User: The target is an N-acetyltransferase from Nitrososphaerota: MKNDEIFVKLRSVKKSDCIFLYDLLKERDPRANISHKKMPSFAQHVKFVMSKPYSKWYIIETFKNAVGSIYLTKDNEIGIFIKKDLHGKGIASLAINLLMKKHPRFRYLANVNPKNKKSIQFFKNQKFHLIQHTYELEK

The starting nanobody, numbered sequentially, is: QVQLQESGGGLVQAGGSLRLSCAASGSIASNDIVGWYRQAPGKQREFVAISLLTITDYAGSVKGRFTISRDNAKNTVYLQMNSLEPEDTAVYYCNVLTDDADYWGQGTQVTVSA

In silico complex, binder last:
Amino acid sequence: MKNDEIFVKLRSVKKSDCIFLYDLLKERDPRANISHKKMPSFAQHVKFVMSKPYSKWYIIETFKNAVGSIYLTKDNEIGIFIKKDLHGKGIASLAINLLMKKHPRFRYLANVNPKNKKSIQFFKNQKFHLIQHTYELEK
Amino acid sequence: QVQLQESGGGLVQAGGSLRLSCAASGSIASNDIVGWYRQAPGKQREFVAISLLTITDYAGSVKGRFTISRDNAKNTVYLQMNSLEPEDTAVYYCNVLTDDADYWGQGTQVTVSA
């Protein structure tokens, strides 16, 4: 065992995390987004965070540094986002395993934009499999 | 428990300026979210300005004219309102959002005459 393994901790989102979560949202490739087409204002973002929209919502930390976010919806849907410069280091795998250990469920879901090839491969590696396609008609 | 008291409202001619103050009875932490909202007669309360740490945001109708600031040592939040227009006439409310609760002031009337 190597002494330089990454330690990952989950802590609950607080109102002071609005800035980190906003910066994390700004980093996302627009192709990774499912629900919206443009960046919300900071005021809209604060309102969303404070509405407690998810069943569980955590900041992912390594050695006291915020590195990402993970959530579990009331419908057992997992969302996970890691700071761009920290991709490829196994942080997402550690975080999802901690979430599932803390909150056992009969099954978990993940909604992934079909253009987000990295997320598709990540969830396949976590033994998720495709169960549906969702088609949108927008007027 | 925090109580908020707005002051600095009044009557001003269009093009004028006012500075609103919001005094808190308890400590405002540096990471508390502070804001200003307003309600004109017959309308819904609307967002004016918000601040968290170094980030501020404003309603489009006031951007460039209004500035939110705070002095945490004095437990006071400010709204500097410049280039006032009759459409800015409203009751202005201070808001402080802590980890525990969402606090609102009683409001201060701002009236902008043509």
């Amino acid at each position: 065992m190597k002494n330089d393994e990454i330690f990952v901790k989950l802590r609950s989102v607080k109102k002071s995390d609005c800035i980190f979560l906003y910066d994390l949202l700004k980093e996302r490739d627009p192709r990774a987004n499912i629900s919206h087409k443009k960046m919300p204002s900071f005021a809209q973002h604060v309102k969303f965070v404070m509405s407690k929209p998810y069943s569980k919502w955590y900041i992912i930390e390594t050695f006291k540094n915020a590195v990402g976010s993970i959530y579990l919806t009331k419908d057992n849907e997992i969302g996970i986002f890691i700071k761009k410069d920290l991709h490829g280091k196994g942080i997402a795998s550690l975080a999802i395993n901690l979430l599932m250990k803390k909150h056992p469920r009969f099954r978990y879901l993940a909604n992934v934009n079909p253009k987000n090839k990295k997320s598709i491969q990540f969830f396949k590696n976590q033994k998720f499999h495709l169960i549906q396609h969702t088609y949108e008609l927008e007027k | 428990q925090v109580q908020l008291q707005e002051s600095g409202g009044g009557l001003v001619q269009a093009g004028g300026s006012l500075r609103l103050s919001c005094a808190a009875s308890g400590s405002i932490a540096s990471n508390d979210i502070v804001g200003w909202y307003r309600q004109a007669p017959g309308k819904q309360r609307e967002f004016v300005a918000i601040s968290l740490l170094t980030i501020t945001d404003y309603a489009g109708s006031v951007k460039g004219r209004f500035t939110i600031s705070r002095d945490n040592a004095k437990n006071t939040v400010y709204l500097q309102m410049n280039s006032l227009e009759p459409e800015d006439t409203a009751v202005y409310y201070c808001n402080v959002l802590t980890d525990d609760a969402d606090y609102w002031g009683q409001g201060t009337q701002v009236t902008v005459s043509a």

Advisor: Every structure and change in binding described here is predicted, not measured.

User: The binder's Asp57, in CDR2, touches the target's Phe42 and hydrogen-bonds to the backbone of Phe42 and Ala43. Would mutating aspartate 57 to asparagine likely compromise its hold?

Advisor: Yes, it likely would. No reliable pose emerges. Those backbone groups probably prefer a charged carboxylate with two accepting oxygens to a neutral amide.

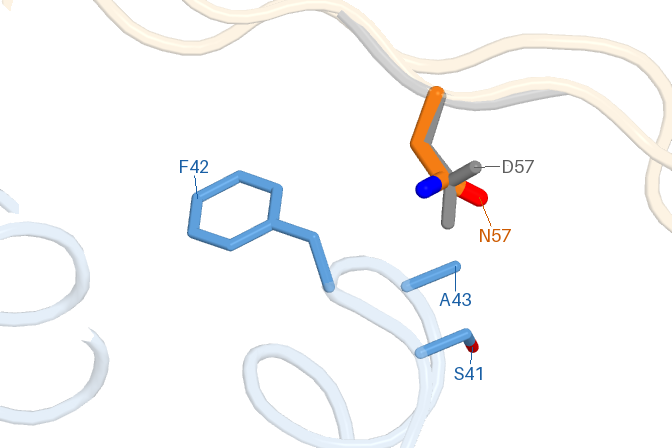
Aspartate 57 to asparagine, overlaid on the earlier pose, with the old side chain gray, the new orange, and target Ser41, Phe42 and Ala43 blue. In every panel, a dashed line is a polar contact in that particular model; a bond that most other predictions lack is treated as absent in the text.

User: Ile33, in CDR1, rests against the target's Val46. Would isoleucine 33 to phenylalanine be expected to raise or lower binding?

Advisor: Lower it, most likely. The binder's placement becomes uncertain, perhaps because the ring is too bulky here.

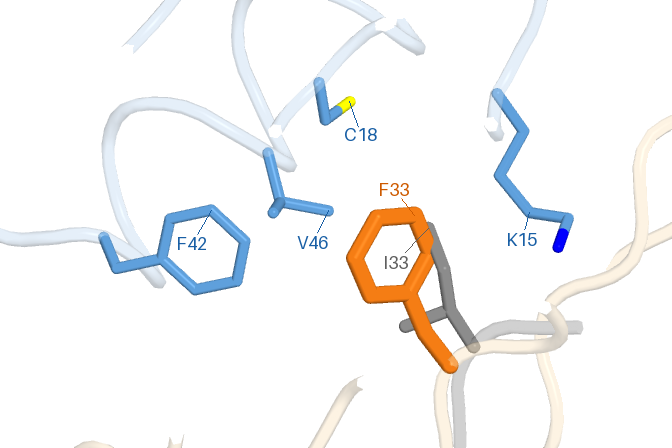
Isoleucine 33 to phenylalanine, with target Lys15, Cys18, Phe42 and Val46.

User: Asp99, in CDR3, lies against the target's Lys15 in a salt bridge. If I introduce aspartate 99 to glutamine, does predicted binding go down?

Advisor: Yes, it drops, leaving no dependable pose. Neutral glutamine cannot form that salt bridge, which may explain the loss.

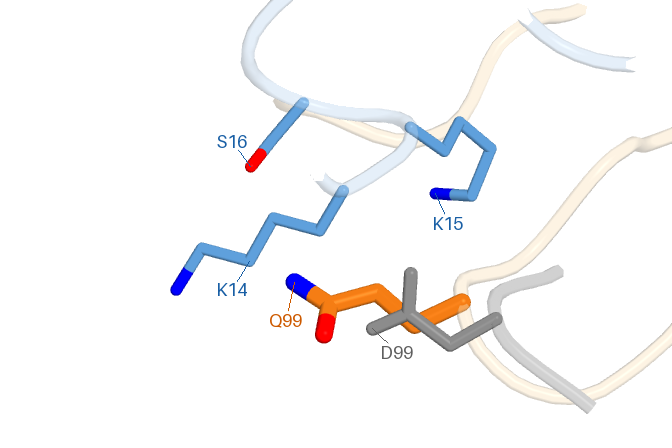
Aspartate 99 to glutamine, with target Lys14, Lys15 and Ser16.

User: Ala101, in CDR3, has no steady contact with the target. Tell me if alanine 101 to proline compromises binding.

Advisor: No, predicted binding is about the same. Proline also stays clear, although the binder's Asp99 gains contact with Lys14 and a hydrogen bond to Lys15's backbone. The starting sequence remains the working design.

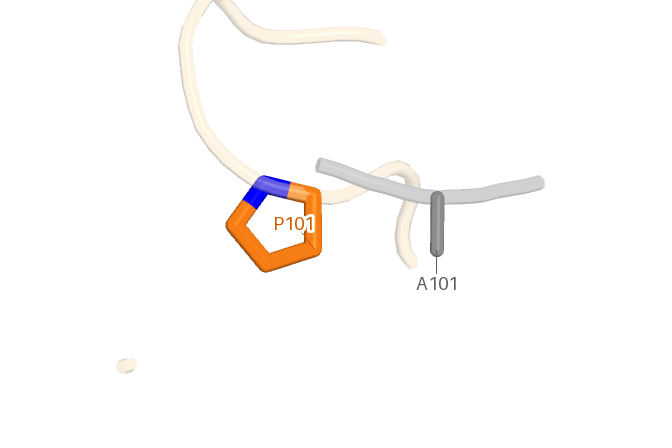
Alanine 101 to proline, with no target residue close enough to draw.

User: Leu52, in CDR2, sits against the target's Ile19 and Phe42. Does leucine 52 to lysine weaken or strengthen binding?

Advisor: It is predicted to weaken it, and no convincing pose appears. A long, charged side chain probably suits this hydrophobic patch poorly.

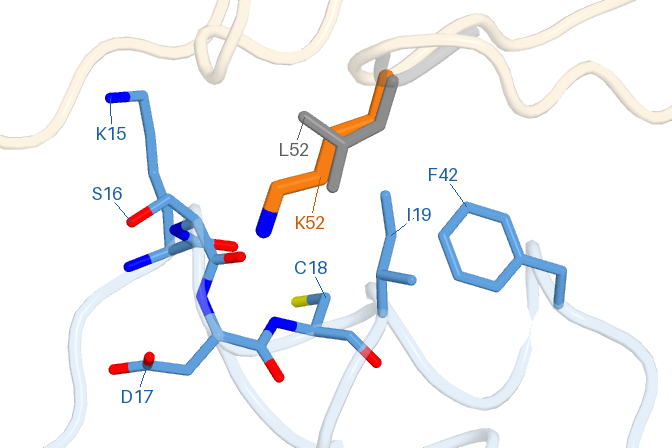
Leucine 52 to lysine, overlaid on the earlier pose, with target Lys15 through Ile19 and Phe42.

User: Leu97, in CDR3, touches the target's Met50. Would leucine 97 to methionine likely compromise the hold?

Advisor: Unlikely; the hold would probably tighten. Methionine keeps that contact, while the binder's Ile33 also reaches Met50 and its Asp99 hydrogen-bonds to Lys15's backbone. A flexible, unbranched side chain may let the surfaces settle together. This becomes the working design.

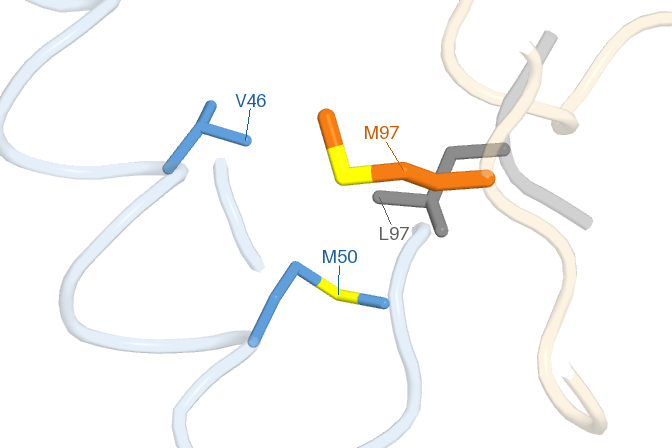
Leucine 97 to methionine, with target Val46 and Met50.

User: With that residue against the target's Met50, would methionine 97 to tyrosine be expected to raise or lower binding?

Advisor: Lower it sharply, most likely. No trustworthy pose remains, suggesting room for an aliphatic chain but not a large, rigid ring. Methionine stays.

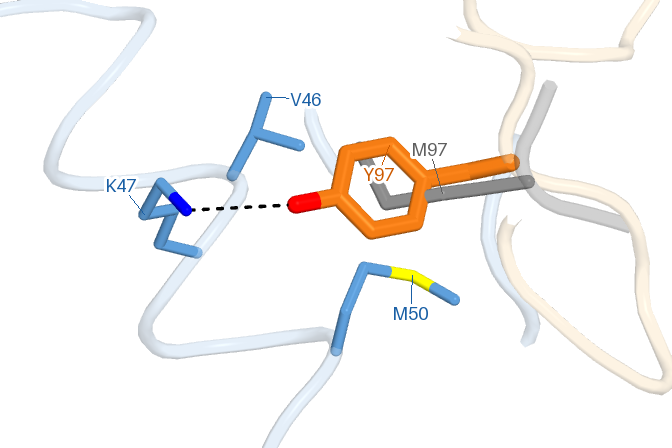
Methionine 97 to tyrosine, with target Val46, Lys47 and Met50.

User: Ile55, in CDR2, contacts the target's Ile19 and Phe42. If I introduce isoleucine 55 to valine, does binding go down?

Advisor: No, it is predicted to go up. Valine touches the same residues, so the contacts don't explain the gain, though a smaller side chain may fit more comfortably. Val55 joins the working design.

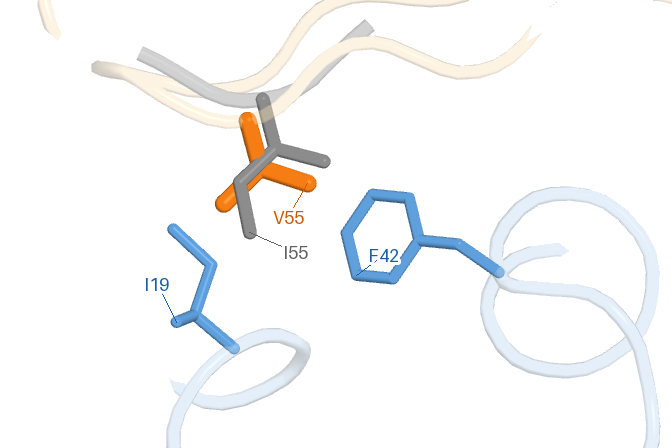
Isoleucine 55 to valine, with target Ile19 and Phe42.

User: Leu52 now touches the target's Ser16 as well as Ile19 and Phe42. Tell me if leucine 52 to arginine compromises binding.

Advisor: Yes, predicted binding suffers. The binder adopts a different pose, with arginine against the target's Asn97 and Met100, hydrogen-bonding to the former. Like lysine, it seems ill suited to the original patch.

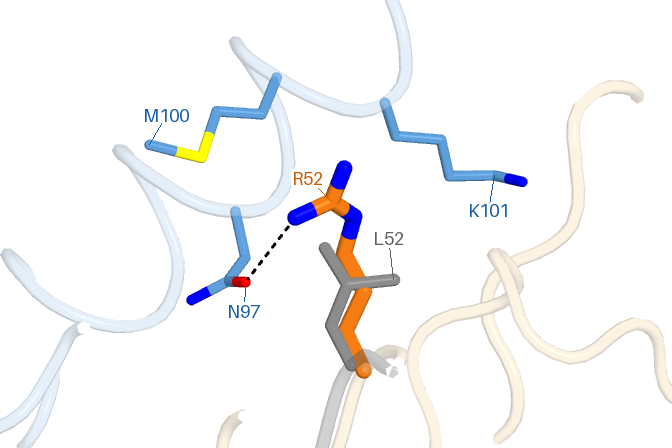
Leucine 52 to arginine, with the old binder overlaid on the new pose, beside target Asn97, Met100 and Lys101.

User: Asp99 meets the target's Lys15 through packing, a salt bridge and a bond to its backbone. Does aspartate 99 to serine weaken or strengthen binding?

Advisor: It weakens predicted binding greatly. Serine only grazes the target's Lys15 and Lys52. Both neutral replacements lose ground, which suggests the negative charge matters.

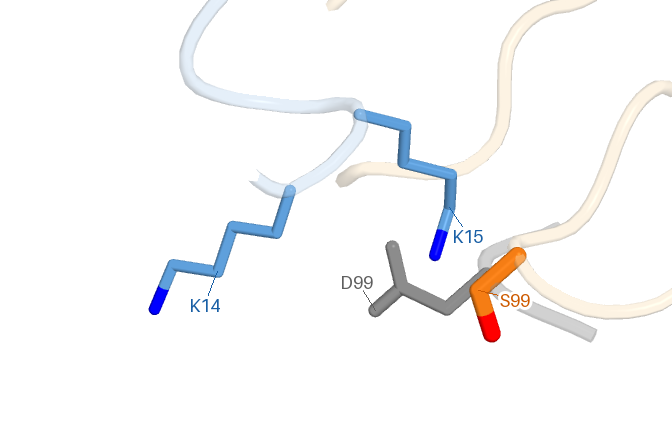
Aspartate 99 to serine, with target Lys14 and Lys15.

User: Leu52 still rests on the target's Ser16, Ile19 and Phe42. Would leucine 52 to tyrosine likely compromise the hold?

Advisor: Yes, probably severely. The binder finds no reliable placement. Tyrosine is uncharged, so size or shape may matter here too.

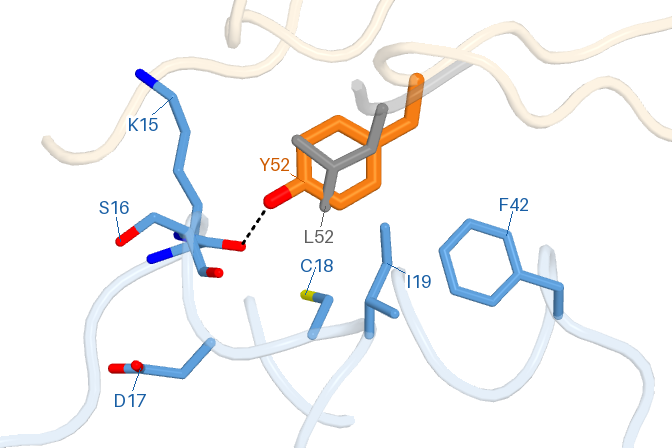
Leucine 52 to tyrosine, with target Lys15 through Ile19 and Phe42.

User: Asp102, in CDR3, makes no lasting target contact. Would aspartate 102 to glutamate be expected to raise or lower binding?

Advisor: Raise it, most likely. Glutamate makes no lasting contact either, but the backbone of the binder's Asp99 gains a hydrogen bond to the target's Lys52, while its Asn31 loses contact with Ser16. The benefit may come indirectly, through the loop's shape. The working design takes on Glu102.

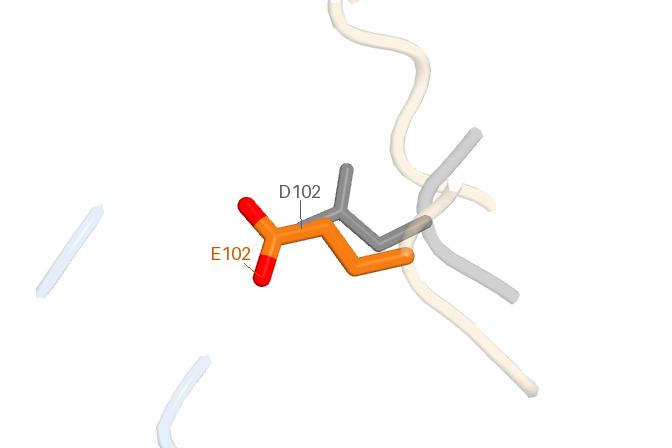
Aspartate 102 to glutamate, with no target residue close enough to draw.

User: Asp32, in CDR1, also lies against the target's Lys15 in a salt bridge. If I introduce aspartate 32 to glutamate, does predicted binding go down?

Advisor: Yes, it drops. Both interactions survive, so the contacts offer no explanation. The longer side chain may simply be harder to position.

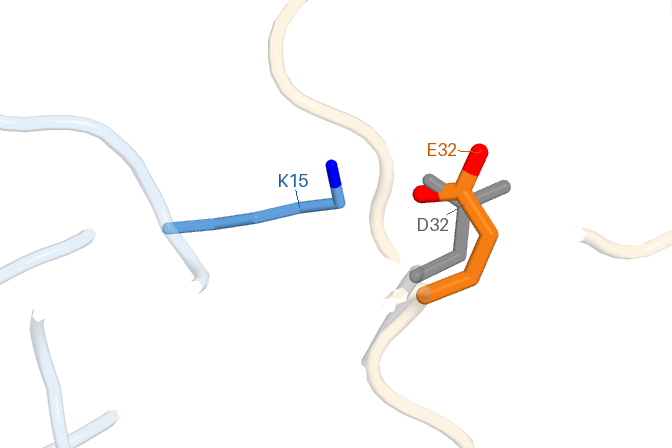
Aspartate 32 to glutamate, with target Lys15.

User: Given Leu52's contacts with the target's Ser16, Ile19 and Phe42, tell me if leucine 52 to phenylalanine compromises binding.

Advisor: Yes, heavily, by prediction. The ring keeps those contacts and adds Lys15 and Cys18, and the binder's Met97 reaches Val46. But its Asp57 loses the bond to Ala43's backbone, Asp32 stops packing against Lys15, and Asn31 switches to bonding Lys15 through its own backbone. The extra bulk seems to disturb the surrounding polar anchors.

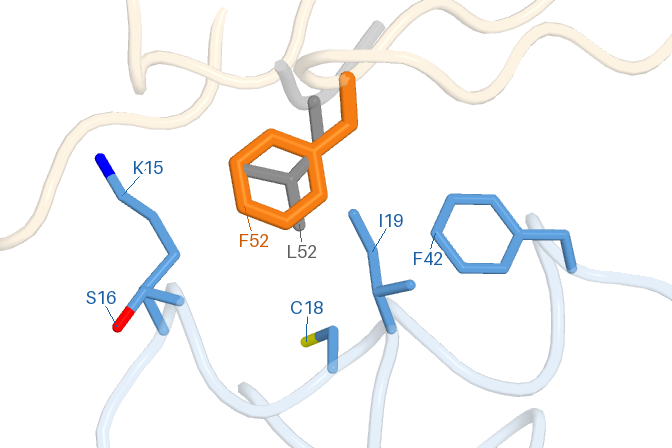
Leucine 52 to phenylalanine, with target Lys15, Ser16, Cys18, Ile19 and Phe42.

User: Ala29, in CDR1, has no steady target contact. Does alanine 29 to leucine weaken or strengthen binding?

Advisor: Neither; predicted binding is about level. Leucine doesn't engage the target either, which probably explains this. Alanine stays.

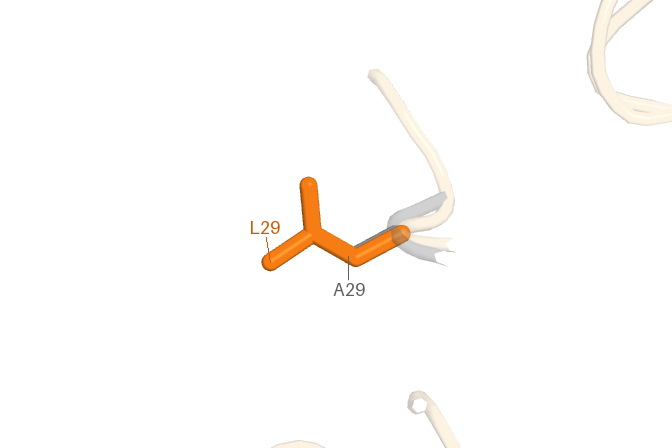
Alanine 29 to leucine, with no target residue close enough to draw.

User: Which design comes out best, and what does this target want?

Advisor: The best combines leucine 97 to methionine, isoleucine 55 to valine and aspartate 102 to glutamate: QVQLQESGGGLVQAGGSLRLSCAASGSIASNDIVGWYRQAPGKQREFVAISLLTVTDYAGSVKGRFTISRDNAKNTVYLQMNSLEPEDTAVYYCNVMTDDAEYWGQGTQVTVSA

It is predicted to bind far better than the start, though its modelled interface is only moderately certain.

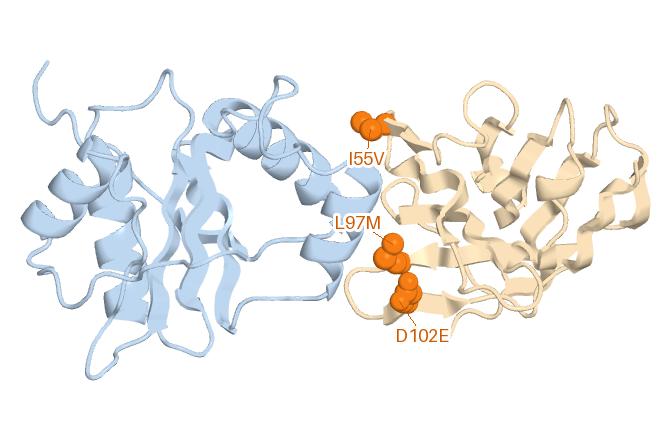
The final complex, target pale blue and binder pale orange, with side chains that differ from the start as orange spheres.

The predictions favor modestly sized hydrophobic side chains against the target's helices: Leu52, Leu53 and Val55 around Ile19 and Phe42, and Ile33, Ile50 and Met97 along Val46 and Met50. The binder's Phe47 covers Ala43, though no step tests it, Ile50 or Leu53.

They also favor aspartates as anchors: Asp32 and Asp99 pair with the target's Lys15, which Asn31 also hydrogen-bonds, and Asp57 holds the backbone of Phe42 and Ala43. Away from the contacts, glutamate is preferred at 102, while the mutations at 29 and 101 matter little.

On the binder, the predictions argue against aromatic rings at 33, 52 and 97, positive charge at 52, neutral replacements at 57 and 99, and lengthening Asp32.